# Mutating an antibody Fv against a PqqD family protein

The target, a PqqD family protein: MSDPDREKPRTRGEVLCREVDDGFILYDPLTEKVHSLNSSAAYVWDCLDGRLSLAEIAESMQAFPGAGGRDLLRDVLDAVEGFRREGLLLPPDGEAAQRPG

The starting binder, with heavy (HC) and light (LC) chains each numbered sequentially: VH: EVQLVESGAEVKKPGASVKVSCKASGYTFTSSYIHWVRQAPGQRLEWMGWIKVRFGITKYSQKFQDRVTITRDTSASTAYMELSSLRSEDTAIYYCARDRPVDDDDDDNNNLFTIDYWGQGTLVTVSS VL: QSALTQPASVSGSPGQSITISCTGTSSDIGYYNDVSWFQQHPGKAPKLMLYDVSKRPSGVSSRFSGSKSGNTASLTISGLQAEDEADYYCSSDALGLRLVFGGGTKLTVL

In silico complex, binder last:
Amino acid sequence: MSDPDREKPRTRGEVLCREVDDGFILYDPLTEKVHSLNSSAAYVWDCLDGRLSLAEIAESMQAFPGAGGRDLLRDVLDAVEGFRREGLLLPPDGEAAQRPG
Amino acid sequence: EVQLVESGAEVKKPGASVKVSCKASGYTFTSSYIHWVRQAPGQRLEWMGWIKVRFGITKYSQKFQDRVTITRDTSASTAYMELSSLRSEDTAIYYCARDRPVDDDDDDNNNLFTIDYWGQGTLVTVSS
Amino acid sequence: QSALTQPASVSGSPGQSITISCTGTSSDIGYYNDVSWFQQHPGKAPKLMLYDVSKRPSGVSSRFSGSKSGNTASLTISGLQAEDEADYYCSSDALGLRLVFGGGTKLTVL
């Protein structure tokens, strides 16, 4: 499990992103999959630039409309876990790829 | 060429509000943050807050959080800073400044923020 | 509001080297381990000279170098020239997604 105060994930640069009315549409040319992100997942995606920890992303979401009463860190962790499961993020610094490339 | 062009100088009375604009060009406005920083005559730079432009999410300095509002109009590529309940000590030059977009940054850069371009500054004078 | 501590003034002669320090608390300068430096000539907006402690943006002379140890960052200007006379500010990313500036240093070139 990643450390939310230390890990600063970054999206893969080749994933194409299009802003739509209520989120993002992602196209991954490696897997040829399309991913639909709602507004909060789109915000998290946009923050995954390698400069923010997951805890910091969650902290910034306190200003997001509809944030009151939510466990924002859990929401961020769930979104990032989903992105990682789909192979949309760069591997963590110093970690080898899961399979030989 | 990246440019940030601010609105013109303002003269205000105590208790009024001021809204300074910052028009960006030469890059994708929504891909970064805009910071607002002020400098009273002969004084240091003071960070007032930032806006993450695409989503309009802000963070304010504790000193200014009760009086400052930072907004943007993405269709106009323009950020705004409004300061209310003005006092004479608010007389200062107000700068907008761009946080370097990730696409322009080093792959190994772990900086949270890197301010790389500044507006020309807007003098706000508060006097009775 | 807290500020990073810089000397109020520093002077040097053309061709000499000078160093400007920038010190703060762990939460203001020690958390992210990054620092930027800005040059400001009278009546002008600040200009970025160094970022990420020691990196120079394109077009900035290699006479400008930086370092950091603990909660103290340093800007060194070698081979001083008359046009280096300006105010210099450090800034750091600070805990809580904040940015903190130093009090500024006036550099005089004699």

All structures and binding changes here are a model's predictions, not measurements.

1. After HC Arg54Lys, Arg100Lys and Asn111His, does the antibody bind more or less avidly? Far less avidly, the prediction suggests. HC Lys54 rests against target Asp46 but loses arginine's salt bridges to Glu19 and Asp46 and its contact with Phe24. That may outweigh the closer fit of HC His111 against target Arg51.

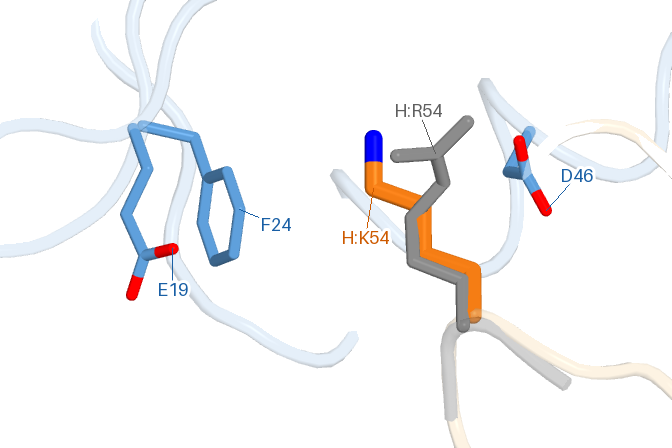
HC Arg54Lys near target Glu19, Phe24 and Asp46, with the old side chain gray, the new orange and the target blue. Throughout, dashed lines are the polar contacts of just the one model drawn; a bond that most other predictions lack is treated as absent in the text.

2. If HC Asn110His and LC Gly96Phe were the only differences from the parent sequence, would binding remain the same? No, predicted binding would drop sharply. Neither new ring finds a firm contact. The antibody shifts, and HC Lys52 loses its packing against target Tyr43, Asp46 and Cys47.

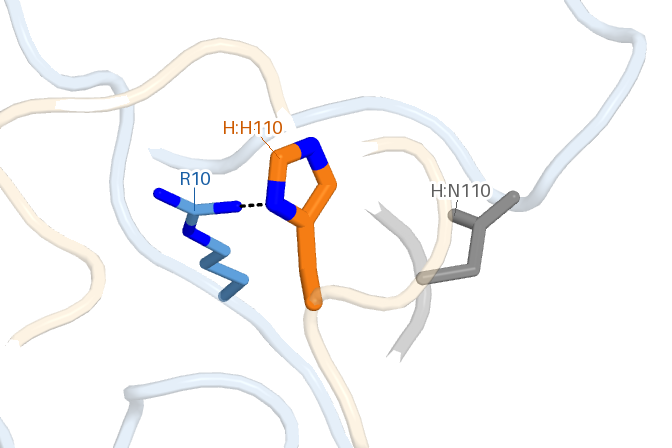
HC Asn110His near target Arg10, with poses overlaid.

3. Good or bad for binding: HC Ile57Ser with LC Leu97Asn? Bad, in the model. The pose moves, and the new residues hydrogen-bond to target Tyr43 and the Arg51 backbone, respectively. Those bonds apparently cannot repay the packing lost at target Glu59, Ser60, Ala63 and Phe64.

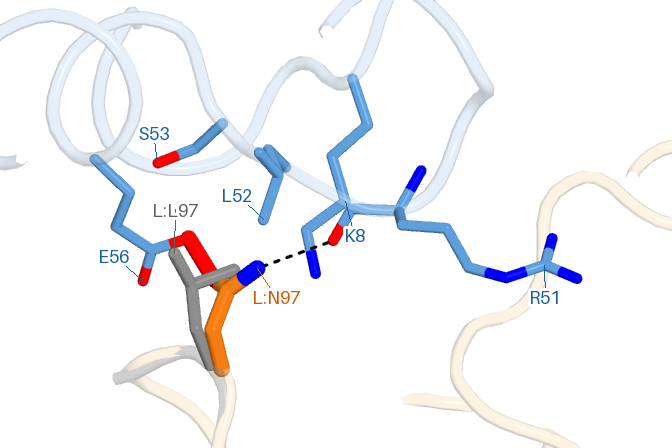
LC Leu97Asn near target Arg51, Leu52 and Glu56, with poses overlaid.

4. Can the HC Ile57Val variant out-bind the parent sequence? Yes, it is predicted to, and the mutation carries forward. Valine, one carbon smaller, lets go of target Ala63 but keeps hydrophobic contact with Tyr43 and Phe64. HC Arg54 gains packing against target Asp46, while HC Arg100 loses its backbone hydrogen bond to target Arg51. This trade does not clearly explain the gain.

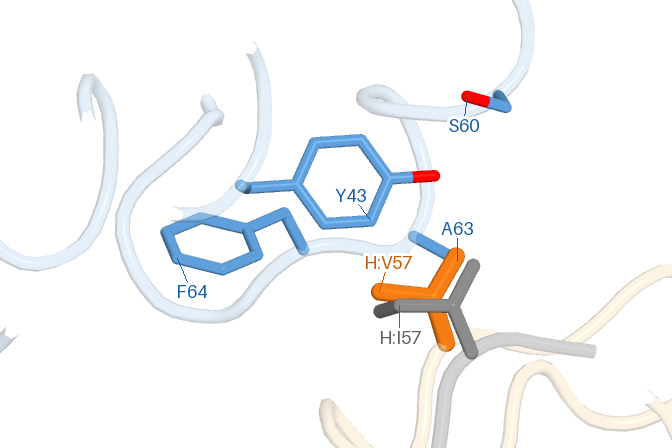
HC Ile57Val near target Tyr43, Ala63 and Phe64.

5. After HC Tyr33Arg, Phe55Ser and Asn109Arg, is binding tighter or weaker? Much weaker, by prediction, and the antibody cannot be placed reliably. One plausible cause is removing the HC Phe55 ring, which lies against target Phe24, Ala42, Tyr43 and Asp46, a surface too broad for serine to cover.

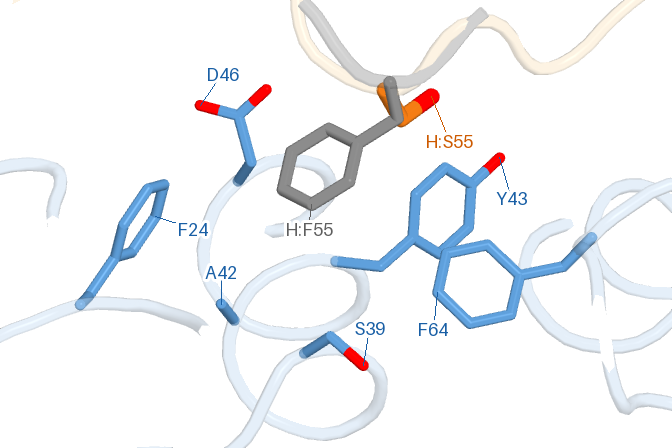
HC Phe55Ser on the parent pose, near target Phe24, Ala42, Tyr43 and Asp46.

6. Would binding stay the same with only HC Arg100Leu and Val102Ile? No, it is expected to decrease. HC position 100 merely grazes target Arg51 either way. HC Ile102 loses valine's contacts with target Asp49 and Arg51, suggesting that the larger side chain fits less well.

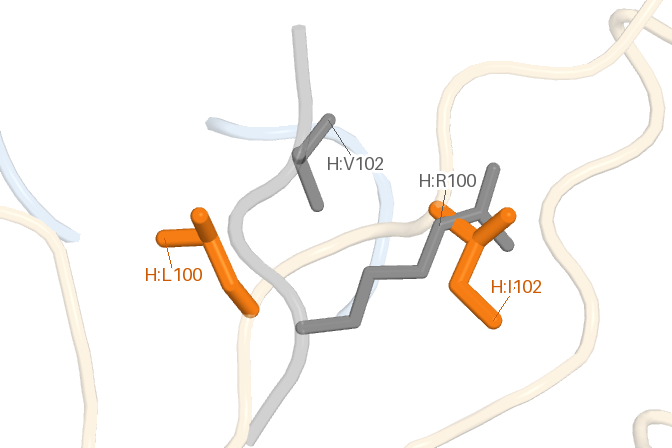
HC Val102Ile and Arg100Leu, with poses overlaid.

7. Are HC Asp103Gln, LC Leu95Arg and LC Gly96Pro together good or bad for binding? Good, the model says, and all three join the parent sequence. LC Pro96 settles against target Glu59, which glycine only brushes, and LC Arg95 just reaches target Asp5. HC position 103 loses a backbone hydrogen bond to target Arg10. Proline's added packing may help, but its contribution is not isolated.

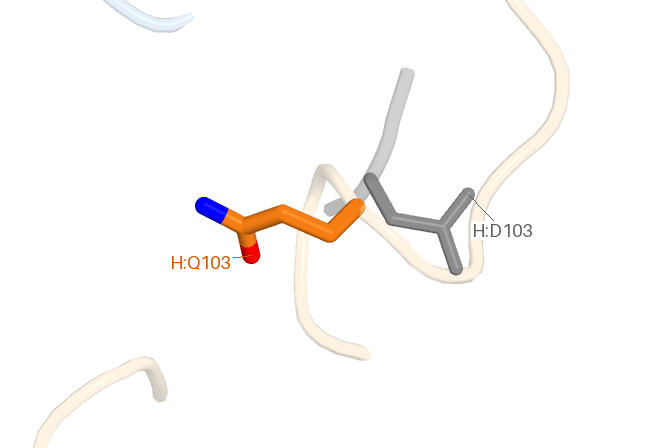
A close view of HC Asp103Gln.

8. Can a variant with HC Asn111Trp and LC Asp93Ser out-bind the parent sequence? Yes, by prediction it can, and both mutations stay. HC Trp111 and Tyr33 now press against target Arg51, whose flat, charged tip generally suits aromatic rings. HC Asn110 gains a hydrogen bond to target Lys8, and HC Lys52 trades packing against target Asp46 for a hydrogen bond to its backbone. LC Ser93 has no lasting contact but could act indirectly.

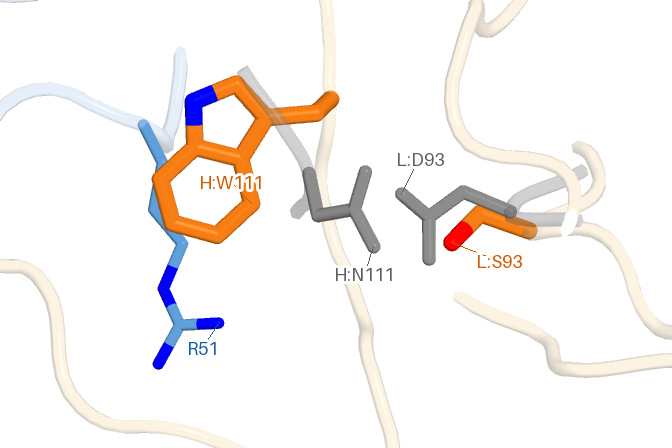
HC Asn111Trp and LC Asp93Ser, shown with target Arg51.

9. After HC Asn110Glu, does the antibody hold the target more or less avidly? Much less avidly, as modelled. The hydrogen bond to target Lys8 disappears, the pose shifts, and HC Asp104 loses a salt bridge to target Arg10. Another negative charge may unsettle this aspartate-rich loop.

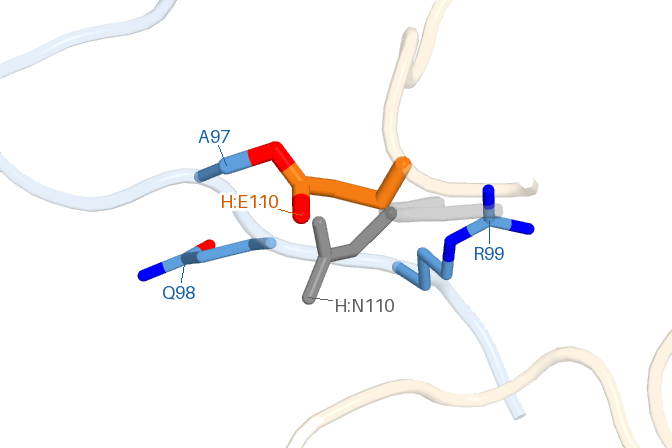
HC Asn110Glu near target Ala97, Gln98 and Arg99, with poses overlaid.

10. If only HC Asp108Gly, Leu112Tyr and Phe113Tyr were introduced, would binding hold steady? No, computed binding would fall steeply. HC Tyr113 hydrogen-bonds to the target Asp49 backbone, but HC Tyr112 loses leucine's packing against target Leu52 and its backbone hydrogen bond to Arg51. In the altered pose, the salt bridge from HC Lys59 to target Glu59 also breaks.

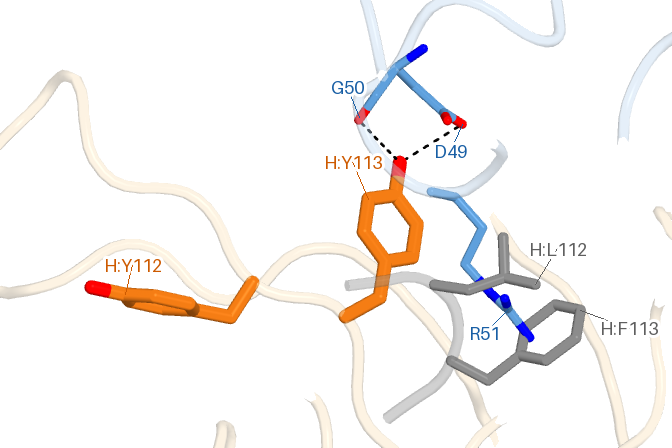
HC Phe113Tyr and Leu112Tyr with target Asp49, Gly50 and Arg51, poses overlaid.

11. Good or bad for binding: HC Val57Asp, HC Trp111His and LC Leu97Lys? Very bad, according to the model, which finds no dependable pose. The mutations shrink the ring beside target Arg51 and put charges where nonpolar side chains meet target Tyr43, Phe64, Glu56 and Glu59. Any of them could be responsible.

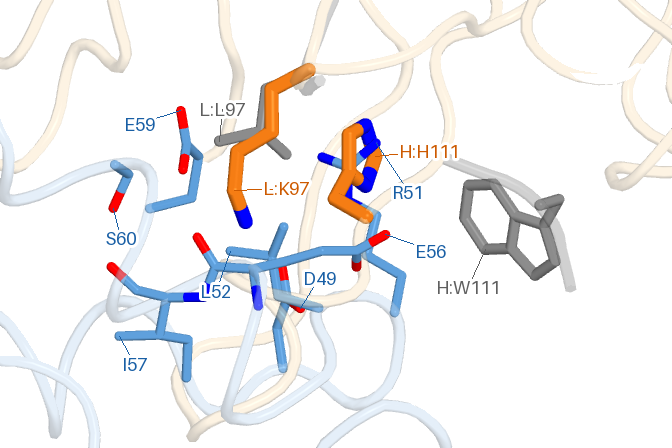
LC Leu97Lys and HC Trp111His on the parent pose, with target Arg51, Glu56 and Glu59.

12. Can HC Leu112Tyr with LC Pro96Arg beat the parent sequence? No, its predicted binding falls far short, and its placement is uncertain. Bulkier residues replace the leucine against target Leu52 and the proline against target Glu59, possibly spoiling both fits.

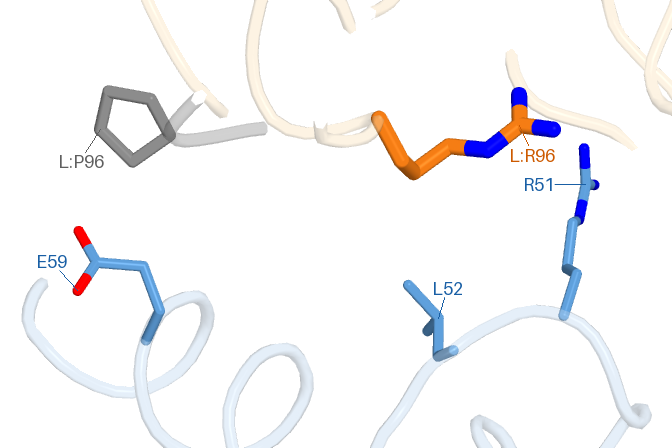
LC Pro96Arg on the parent pose, near target Arg51, Leu52 and Glu59.

13. After HC Phe113Tyr and LC Tyr32Asp, is binding stronger or weaker? Far weaker, the prediction indicates. HC Tyr113 hydrogen-bonds to target Asp49, but the antibody moves and HC Val102 leaves target Asp49 and Arg51. LC Asp32 loses tyrosine's hydrogen bond and packing with target Glu56, whose like charge may repel it.

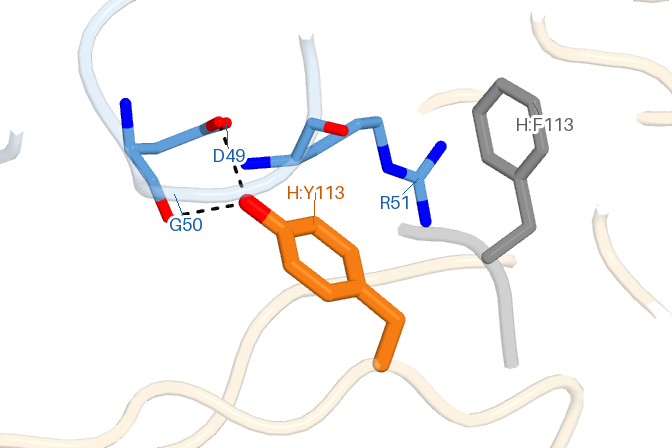
HC Phe113Tyr near target Asp49, Gly50 and Arg51, with poses overlaid.

14. Would HC Lys52Leu, Val102Trp and Asp108Phe leave binding unchanged? No, modelled binding would decrease greatly, with no trustworthy pose. Leucine cannot reproduce lysine's salt bridge to target Asp46, and tryptophan may be too large for valine's place beside target Asp49 and Arg51.

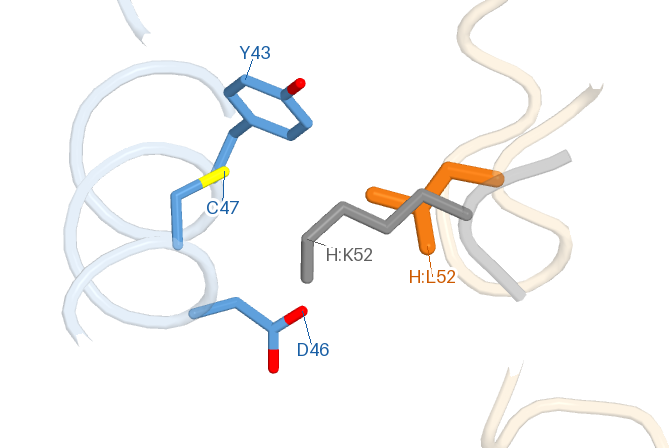
HC Lys52Leu near target Tyr43, Asp46 and Cys47.

15. Do HC Lys52Arg, Val57Trp and Asn110Ser help or harm binding? Together they do considerable harm, by prediction. HC Arg52 forms salt bridges with target Asp46 and Asp49 but approaches the positive Arg51. HC Trp57 exchanges target Phe64 for Leu52 and Ser60, while HC Leu112 loses its packing against target Leu52. HC Ser110 lacks the hydrogen bond to target Lys8.

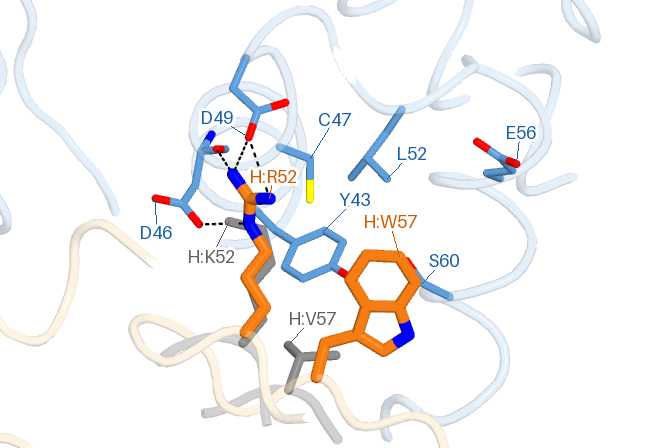
HC Lys52Arg and Val57Trp near target Tyr43, Asp46, Asp49 and Leu52.

16. Can the LC Tyr32Arg variant out-bind the parent sequence? No, it is predicted to fall far short. Although opposite in charge to target Glu56, arginine makes no stable contact. The pose shifts, breaking polar links to target Lys8, Arg10 and Glu59. With aspartate also losing contact in step 13, tyrosine's ring and hydroxyl seem to matter more than charge.

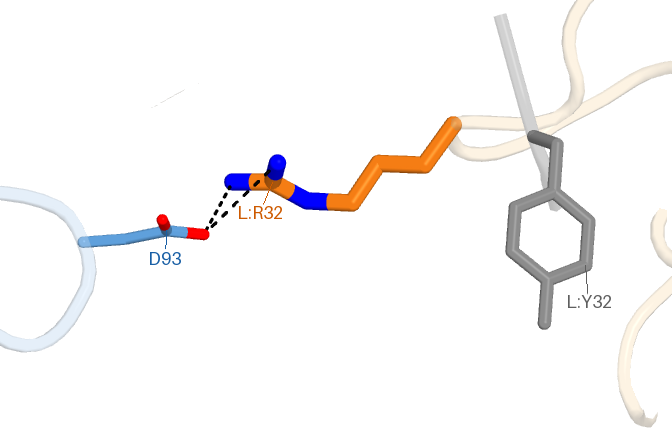
LC Tyr32Arg near target Asp93, with poses overlaid.

The best design comes from step 8 and is predicted to bind far better than the start, with a confidently modelled interface. It carries HC Ile57Val, Asp103Gln and Asn111Trp, plus LC Asp93Ser, Leu95Arg and Gly96Pro.

Its sequence: VH: EVQLVESGAEVKKPGASVKVSCKASGYTFTSSYIHWVRQAPGQRLEWMGWIKVRFGVTKYSQKFQDRVTITRDTSASTAYMELSSLRSEDTAIYYCARDRPVQDDDDDNNWLFTIDYWGQGTLVTVSS VL: QSALTQPASVSGSPGQSITISCTGTSSDIGYYNDVSWFQQHPGKAPKLMLYDVSKRPSGVSSRFSGSKSGNTASLTISGLQAEDEADYYCSSSARPLRLVFGGGTKLTVL

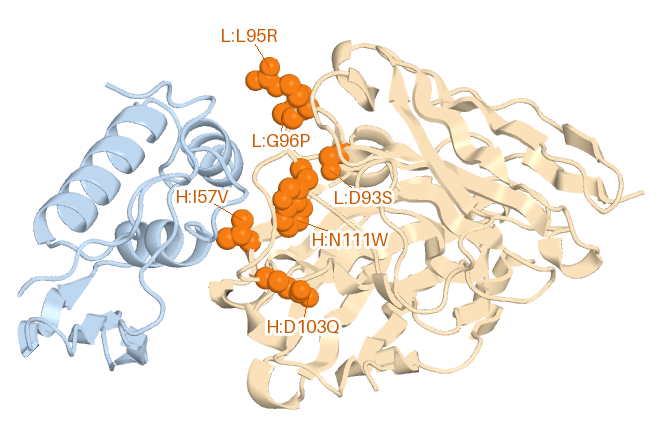
The final complex, with the target pale blue, the binder pale orange and mutated side chains as orange spheres.

The predictions favor positive side chains at HC 52 and 54 for target Asp46, and at HC 59 for target Glu59. Around target Tyr43 they favor hydrophobic packing from HC Phe55 and the compact HC Val57. Target Arg51 is best surrounded by acidic HC Asp99, aromatic HC Tyr33 and Trp111, and small HC Val102, with HC Leu112 against target Leu52. HC Asn110 and Asp104 supply polar partners for target Lys8 and Arg10, while uncharged LC Tyr32, Pro96 and Leu97 cover the target helix bearing Glu56 and Glu59.

The predictions most directly disfavor glutamate at HC 110 and arginine at LC 32. Combined mutations also argue, less conclusively, against enlarging HC 102 or 112, placing polar or bulky residues at HC 57, and gaining hydrogen bonds at the cost of extensive packing.